# Side-chain changes in a minibinder against a bacterial STAS/SEC14 domain-containing protein

The target is a bacterial STAS/SEC14 domain-containing protein.

Target sequence: MYQIERTPYGYKLTFAGKIDAPEMAQWAQEARQKLKSSPDEFGVVVDMAELAPLKPDAQQEMVGGQAAFREHGMVRSAVIVKDAVVKMQFLRLARESGIYKWERYIDASRHDDPESVARAWVVDEVDPDAALSA

Starting binder sequence: GLSEEEIEELKEEAREMFRSFRRELRENGEEEILEMLPDEVVEAQINFALEVGEDAVEASGEEDPEEQFRIVRRVARQVIRIYMRALRNYYRNQ

The two are predicted to dock like this:
Amino acid sequence: MYQIERTPYGYKLTFAGKIDAPEMAQWAQEARQKLKSSPDEFGVVVDMAELAPLKPDAQQEMVGGQAAFREHGMVRSAVIVKDAVVKMQFLRLARESGIYKWERYIDASRHDDPESVARAWVVDEVDPDAALSA
Amino acid sequence: GLSEEEIEELKEEAREMFRSFRRELRENGEEEILEMLPDEVVEAQINFALEVGEDAVEASGEEDPEEQFRIVRRVARQVIRIYMRALRNYYRNQ
């Protein structure tokens, strides 16, 4: 399943369970429609804590939707993730789409409130990776 | 950085790692994991692993070309093994 929510900072996306290529394509189409009314610049929080690994064809559809968000003004994104395969998939997809410098990955198992950490990055540029570079 | 020849050498080593892994998966009948690893995904994953390795060289400040090569090789192999382990853990524990 997927959900697209408009928020004060931009959008919150949720992906959960097994998502095949047709369902991912449906998400990408709905996202393009909602983005017609997007702010000039905005942030995105992506909740993938319950997402199963994507098959290759579903990965291709996800990349198309990611590109739409970038094209409409997404300036920062934060991905809440639990599964190691899902994390590795999205780290690679972010590099392929050119968003990796402004995207952060938040391990849902290491945070009591991973959405709060995600919002802090997207809204306030509080980098969750800053302690790792010290 | 690494020369074009050095990068291609590392790519071929990584391709051999994936060939060996896929062979083992076939022998064990692990078709769900095999479906996640078509050639195009394997190539993309190798490119990603090398990019992580090159980032590690940059972060290290290492200037000796021989040590730069060793860092990229070590990090890329680690990234690939982490991915393979994650795939096995997910599908074997279902």

All structures and binding outcomes described here are computed predictions, and none is an experimental measurement.

## 1. Val41Ile

The first variant carries Val41Ile, in the binder's third helix, where valine rests against Pro56 of the target. It is expected to be a stronger binder than the starting design and becomes the best design so far. Isoleucine meets the same proline. It keeps valine's branched, nonpolar character and adds one carbon, which probably lets it fit more closely against the ring.

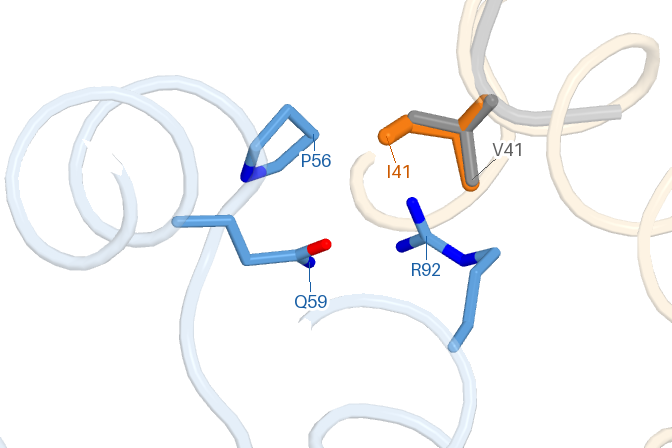
Val41Ile beside target Pro56, Gln59 and Arg92, with the old side chain in gray, the new one in orange and target residues in blue. Each close-up shows one of several predicted models, with close polar atoms joined by dashes; the description keeps to bonds found in a majority of the models.

## 2. Glu51Asp

Further along the third helix, Glu51 forms a salt bridge with target Arg95, and Glu51Asp shortens this acidic side chain. Predicted binding is essentially unchanged, and glutamate stays. Aspartate still touches Arg95 but no longer forms the bridge. That ion pair may contribute little, perhaps because binder Asp55 also pairs with the arginine.

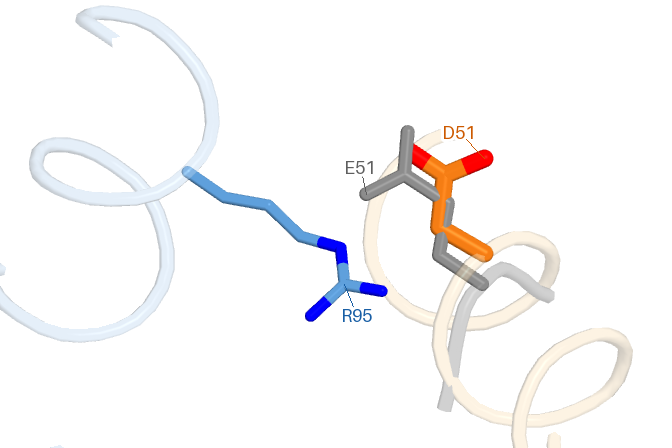
Glu51Asp with target Arg95.

## 3. Glu51Ile

Glu51Ile replaces the same partner of target Arg95 with a nonpolar residue. The variant ranks level with the best design so far and is not adopted. Isoleucine lies against the arginine, whose long side chain offers some hydrocarbon surface. A negative charge thus appears dispensable at position 51.

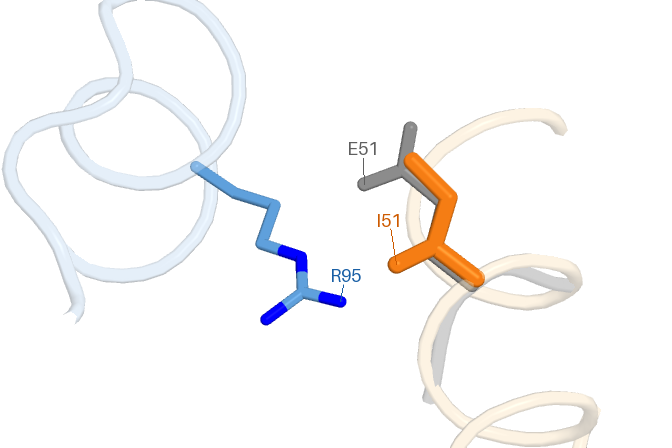
Glu51Ile with target Arg95.

## 4. Met36Leu

Met36, in the binder's second helix, lies along a target loop at Pro53, Leu54 and Lys55. With Met36Leu, predicted affinity is lower, so methionine is retained. Leucine holds on to Lys55 alone. Although both residues are hydrophobic, the shorter, branched leucine probably cannot follow the loop as the flexible methionine does.

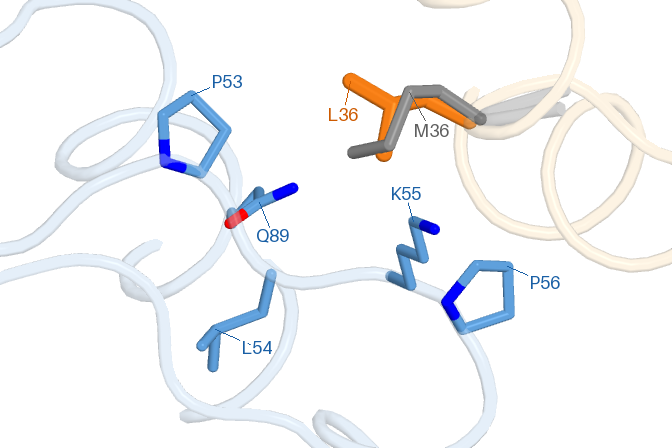
Met36Leu with target Pro53, Leu54, Lys55, Pro56 and Gln89.

## 5. Ile41Ser

Ile41Ser puts a small polar residue where the binder's isoleucine covers target Pro56. This change is predicted to diminish binding sharply and is discarded. Serine only grazes the proline. Elsewhere, binder Met36 loses target Pro53 and binder Gln45 loses its hydrogen bond to target Arg92, although binder Tyr90 gains a contact with target Ala52. The nonpolar bulk at position 41 seems to help seat the surrounding interface as well as cover the proline.

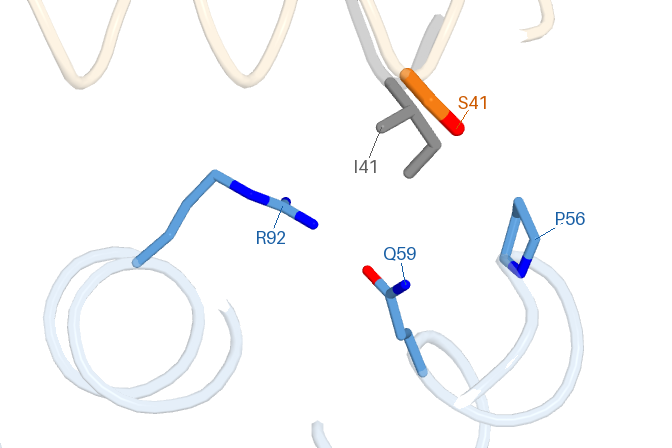
Ile41Ser with target Pro56, Gln59 and Arg92.

## 6. Gln94Lys

The binder's last residue, Gln94, sits in a loop and makes only glancing contact with target Lys18. Gln94Lys leaves predicted affinity about where it was and is not carried forward. The new lysine brings a positive charge close to that of Lys18, while binder Ala86 gains a contact with target Val85. A mobile chain end can probably accommodate the repulsion at little cost.

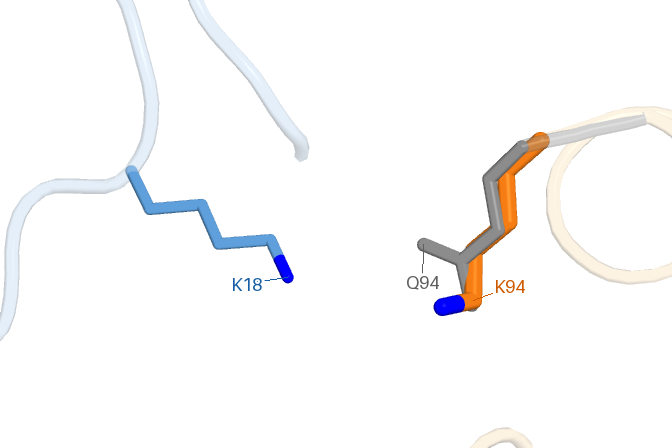
Gln94Lys with target Lys18.

## 7. Ile82Asp

Ile82Asp introduces an acid into the binder's fourth helix, at a position where isoleucine has no lasting contact with the target. The variant ranks higher in predicted binding and becomes the best design so far, now with both Ile41 and Asp82. Aspartate just brushes target Met88, and binder Met36 loses its contact with target Pro53. These contacts do not explain the gain.

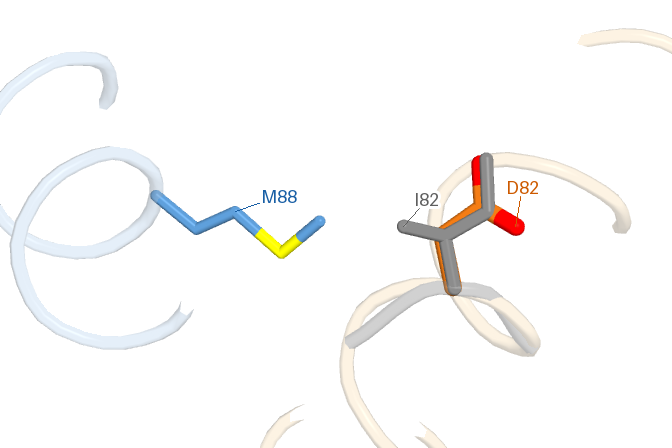
Ile82Asp with target Met88.

## 8. Leu87Phe

Also in the fourth helix, Leu87 sits against target Val85, and Leu87Phe exchanges it for an aromatic residue. The result is expected to be a much weaker binder, so leucine stays. Phenylalanine still touches Val85. Binder Glu32 even gains a salt bridge with target Lys18, and binder Met36 recovers target Pro53. The contacts alone do not account for the loss, but a broad, rigid ring may fit poorly in a space suited to leucine.

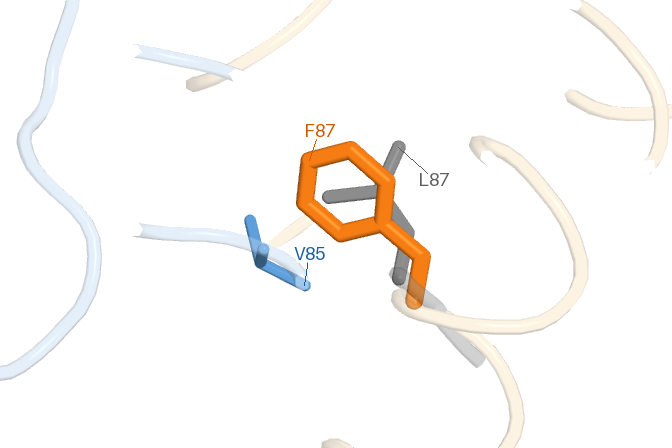
Leu87Phe with target Val85.

## 9. Ile41Tyr

Ile41Tyr places a large aromatic side chain at the binder's contact with target Pro56. Predicted binding is far weaker, and isoleucine is kept. Tyrosine lies against the proline and adds a hydrogen bond to its backbone, yet this does not compensate. Taken with the valine and serine results, this suggests a site with a narrow size preference, which serine underfills and tyrosine overcrowds.

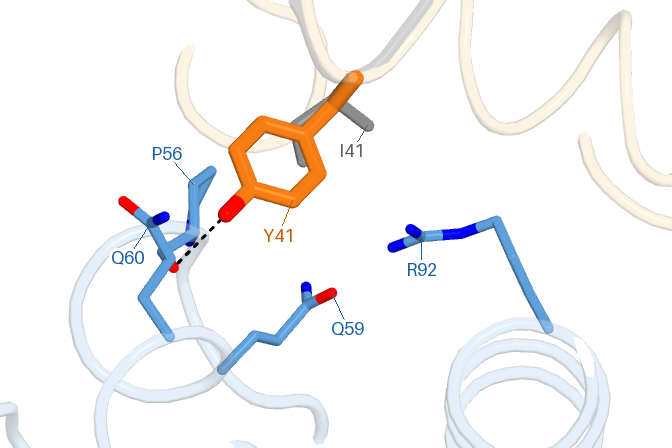
Ile41Tyr with target Pro56, Gln59, Gln60 and Arg92.

## 10. Met36Glu

In the best design so far, binder Met36 touches target Leu54 and Lys55. Met36Glu makes this position acidic. Predicted affinity is much lower, and the change is dropped. Glutamate forms a salt bridge with Lys55, but the Leu54 contact disappears and neighboring binder Glu35 loses its own bridge to the lysine. The variant therefore seems to give up nonpolar contact merely to move an ion pair from one residue to the next.

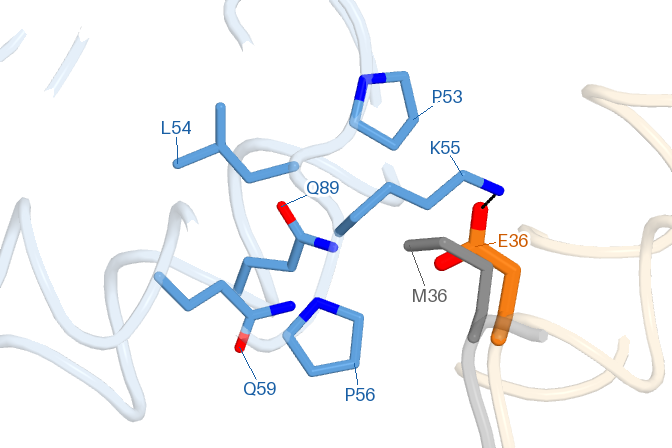
Met36Glu with target Pro53, Leu54, Lys55, Pro56, Gln59 and Gln89.

## 11. Gln45Trp

Gln45, in the binder's third helix, makes a hydrogen bond to target Arg92. Replacing it through Gln45Trp is predicted to boost binding, and Trp45 joins Ile41 and Asp82 in the best design so far.

Tryptophan gives up the hydrogen bond but spreads across Met88, Gln89 and Arg92 on a target helix. The binder's fourth helix also engages more fully: Asp82 settles against target Met88, while Tyr83 gains a contact with target Val85 and a hydrogen bond to target Gln89. The broad indole ring suits both methionine and the long side chain of arginine, and it probably fills space that glutamine left open.

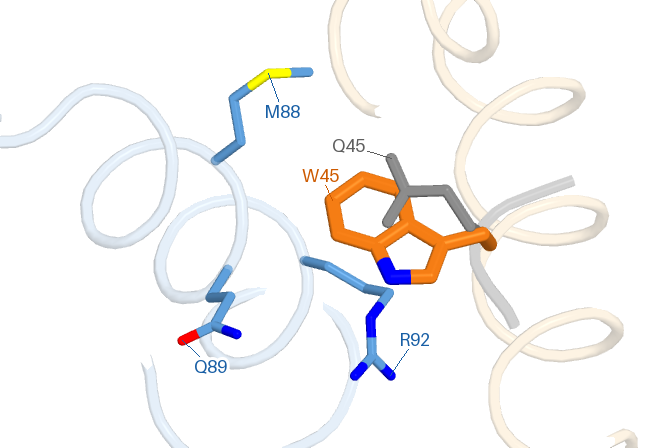
Gln45Trp with target Met88, Gln89 and Arg92.

## 12. Phe48Glu

One helical turn along the binder, Phe48 rests on target Leu91, Arg92 and Arg95. Phe48Glu swaps its ring for a negative charge. The variant ranks far lower in predicted binding and is set aside.

The modelled binder shifts, and glutamate pairs with target Lys87 while lying close to the like charge of target Asp107. Binder Trp45 loses target Gln89, binder Asp82 loses target Met88, and the bridge from binder Glu51 to target Arg95 breaks. Although arginines border the original site, it appears to need a nonpolar surface over Leu91 and the arginines' hydrocarbon portions, which an acid cannot supply.

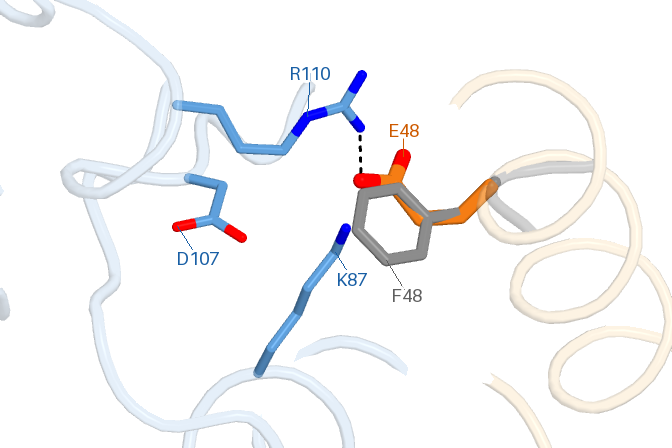
Phe48Glu, with the old binder laid onto the new pose, shown with target Lys87, Asp107 and Arg110.

## 13. Leu87Tyr

Leu87Tyr replaces the binder leucine that meets target Val85 with a ring bearing a hydroxyl group. Predicted binding is much weaker, and leucine remains. Tyrosine keeps the Val85 contact, but binder Met36, Asp82 and Tyr83 lose target Leu54, Met88 and Val85, respectively. Since phenylalanine also fares badly here, the likely problem is the ring's bulk and shape more than the hydroxyl.

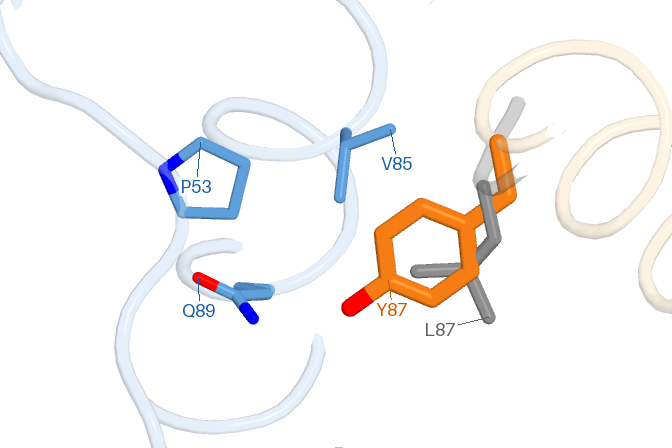
Leu87Tyr with target Pro53, Val85 and Gln89.

## 14. Trp45Leu

Trp45Leu substitutes a smaller hydrophobic residue for the binder tryptophan that spans target Met88, Gln89 and Arg92. This variant is expected to be a far weaker binder, so tryptophan is retained. Leucine reaches only Arg92. Binder Asp82 separates from target Met88, and binder Tyr83 loses both its hydrogen bond and its close contact with target Gln89. Hydrophobicity alone appears insufficient at position 45, where the breadth of the indole probably supports the neighboring contacts too.

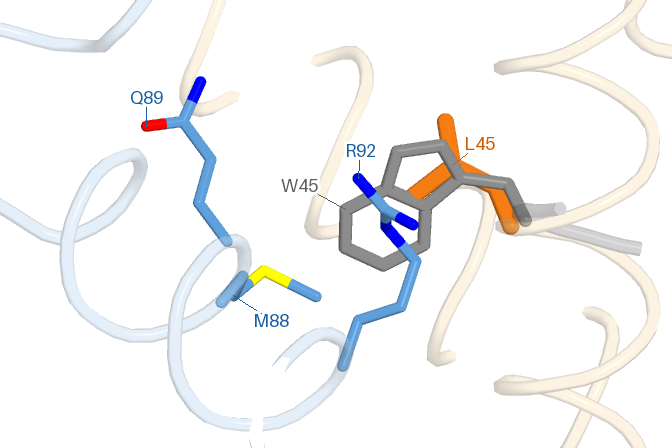
Trp45Leu with target Met88, Gln89 and Arg92.

## 15. Glu35Gln

Glu35, in the binder's second helix, formed a salt bridge in the starting design but now only skims target Lys55 and Pro56. Glu35Gln removes its charge. Predicted affinity holds steady, and the change is not kept. Glutamine makes a hydrogen bond to Lys55, but such a bond between flexible side chains probably offers little advantage over bonding with water.

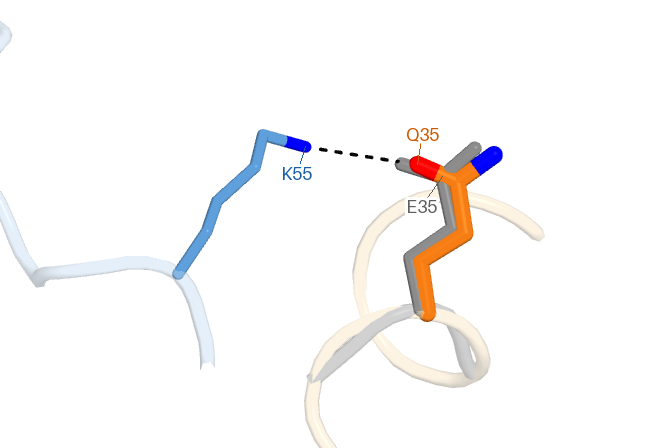
Glu35Gln with target Lys55.

## 16. Glu51Ser

Glu51Ser puts a small, neutral residue in place of the binder glutamate that pairs with target Arg95. The variant ranks about the same as the best design so far, which stands. Serine forms a hydrogen bond to the arginine. A salt bridge, a hydrogen bond and simple side-chain contact all seem to serve equally at position 51, suggesting that little depends on it.

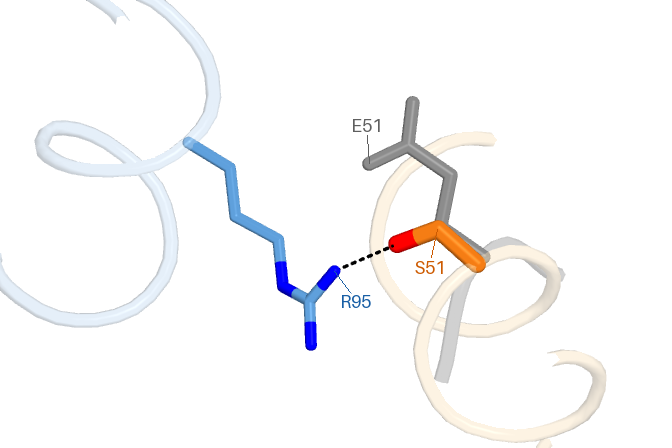
Glu51Ser with target Arg95.

## 17. Glu35Asn

Glu35Asn both shortens and neutralizes the binder residue that lightly touches target Lys55 and Pro56. There is no appreciable change in predicted binding, and glutamate stays. Asparagine retains only a faint contact with Pro56. As with glutamine, the result suggests that position 35 is peripheral in this design.

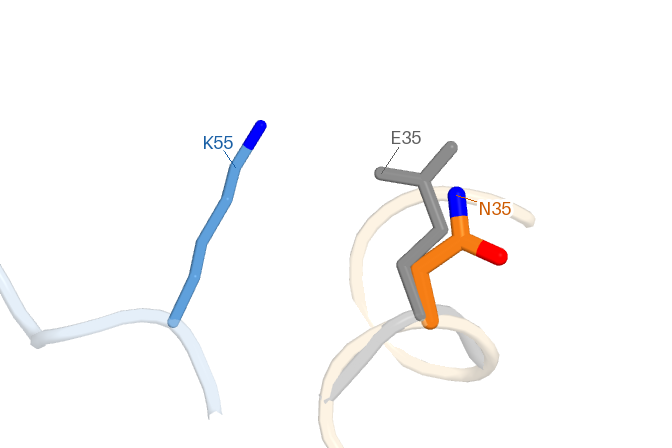
Glu35Asn with target Lys55.

## 18. Asp55Glu

Asp55, in the binder's third helix, forms a salt bridge with target Arg95, and Asp55Glu lengthens it by one carbon. Predicted affinity is about the same, so aspartate is kept. Glutamate preserves the bridge, probably because the arginine is flexible enough to meet either acid. Whether the charge itself is needed remains untested.

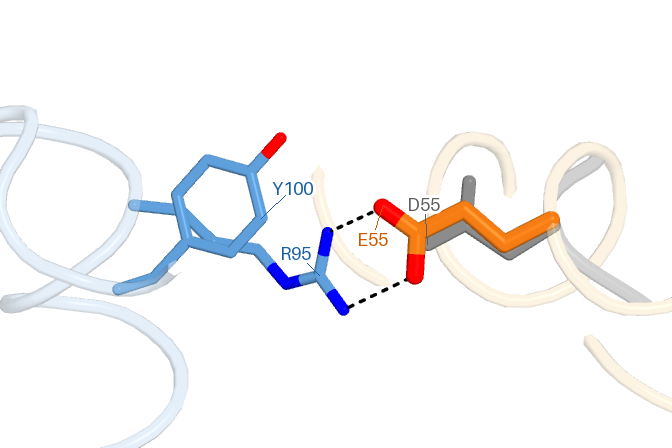
Asp55Glu with target Arg95 and Tyr100.

## The final design and what the target favors

The best design overall combines Val41Ile, Gln45Trp and Ile82Asp. It is expected to be a much stronger binder than the starting design, and its interface is predicted with confidence.

Final binder sequence: GLSEEEIEELKEEAREMFRSFRRELRENGEEEILEMLPDEIVEAWINFALEVGEDAVEASGEEDPEEQFRIVRRVARQVIRDYMRALRNYYRNQ

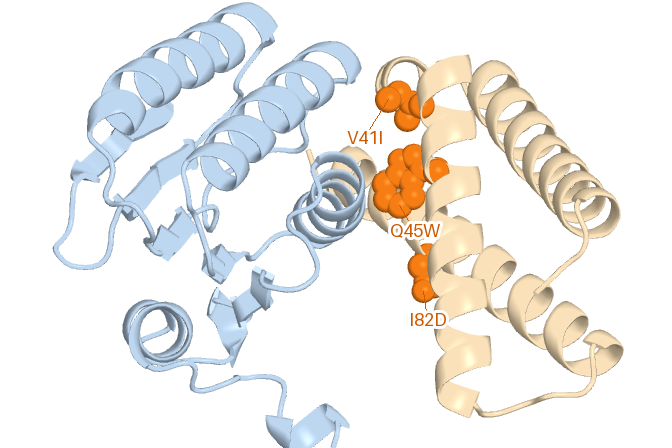
The final complex, with the target in pale blue, the binder in pale orange and the side chains that differ from the start as orange spheres.

The predictions favor a binder that covers two parts of the target with well-fitted, mostly nonpolar side chains. Along the target helix from Val85 to Arg95, they favor a broad tryptophan at binder position 45 over Met88, Gln89 and Arg92, phenylalanine at 48 over Leu91 and the arginines, and leucine at 87 against Val85. Along the target stretch from Pro53 to Pro56, they favor a long, flexible methionine at binder position 36 and a medium-sized, branched isoleucine at 41. Binder Pro38, Ala44, Tyr83, Ala86 and Tyr90 complete this surface, although none was varied. Aspartate is preferred to isoleucine at binder position 82, for reasons that remain unclear.

The polar margins are more forgiving. Binder positions 35, 51 and 94 accept every replacement tried with little predicted effect, and position 55 takes either acid opposite target Arg95.

The changes to avoid, according to the predictions, are acids at binder positions 36 and 48, leucine at 36 or 45, serine or tyrosine at 41, and aromatic rings at 87. At the central positions, the size and shape of a side chain appear to matter more than a new hydrogen bond or salt bridge.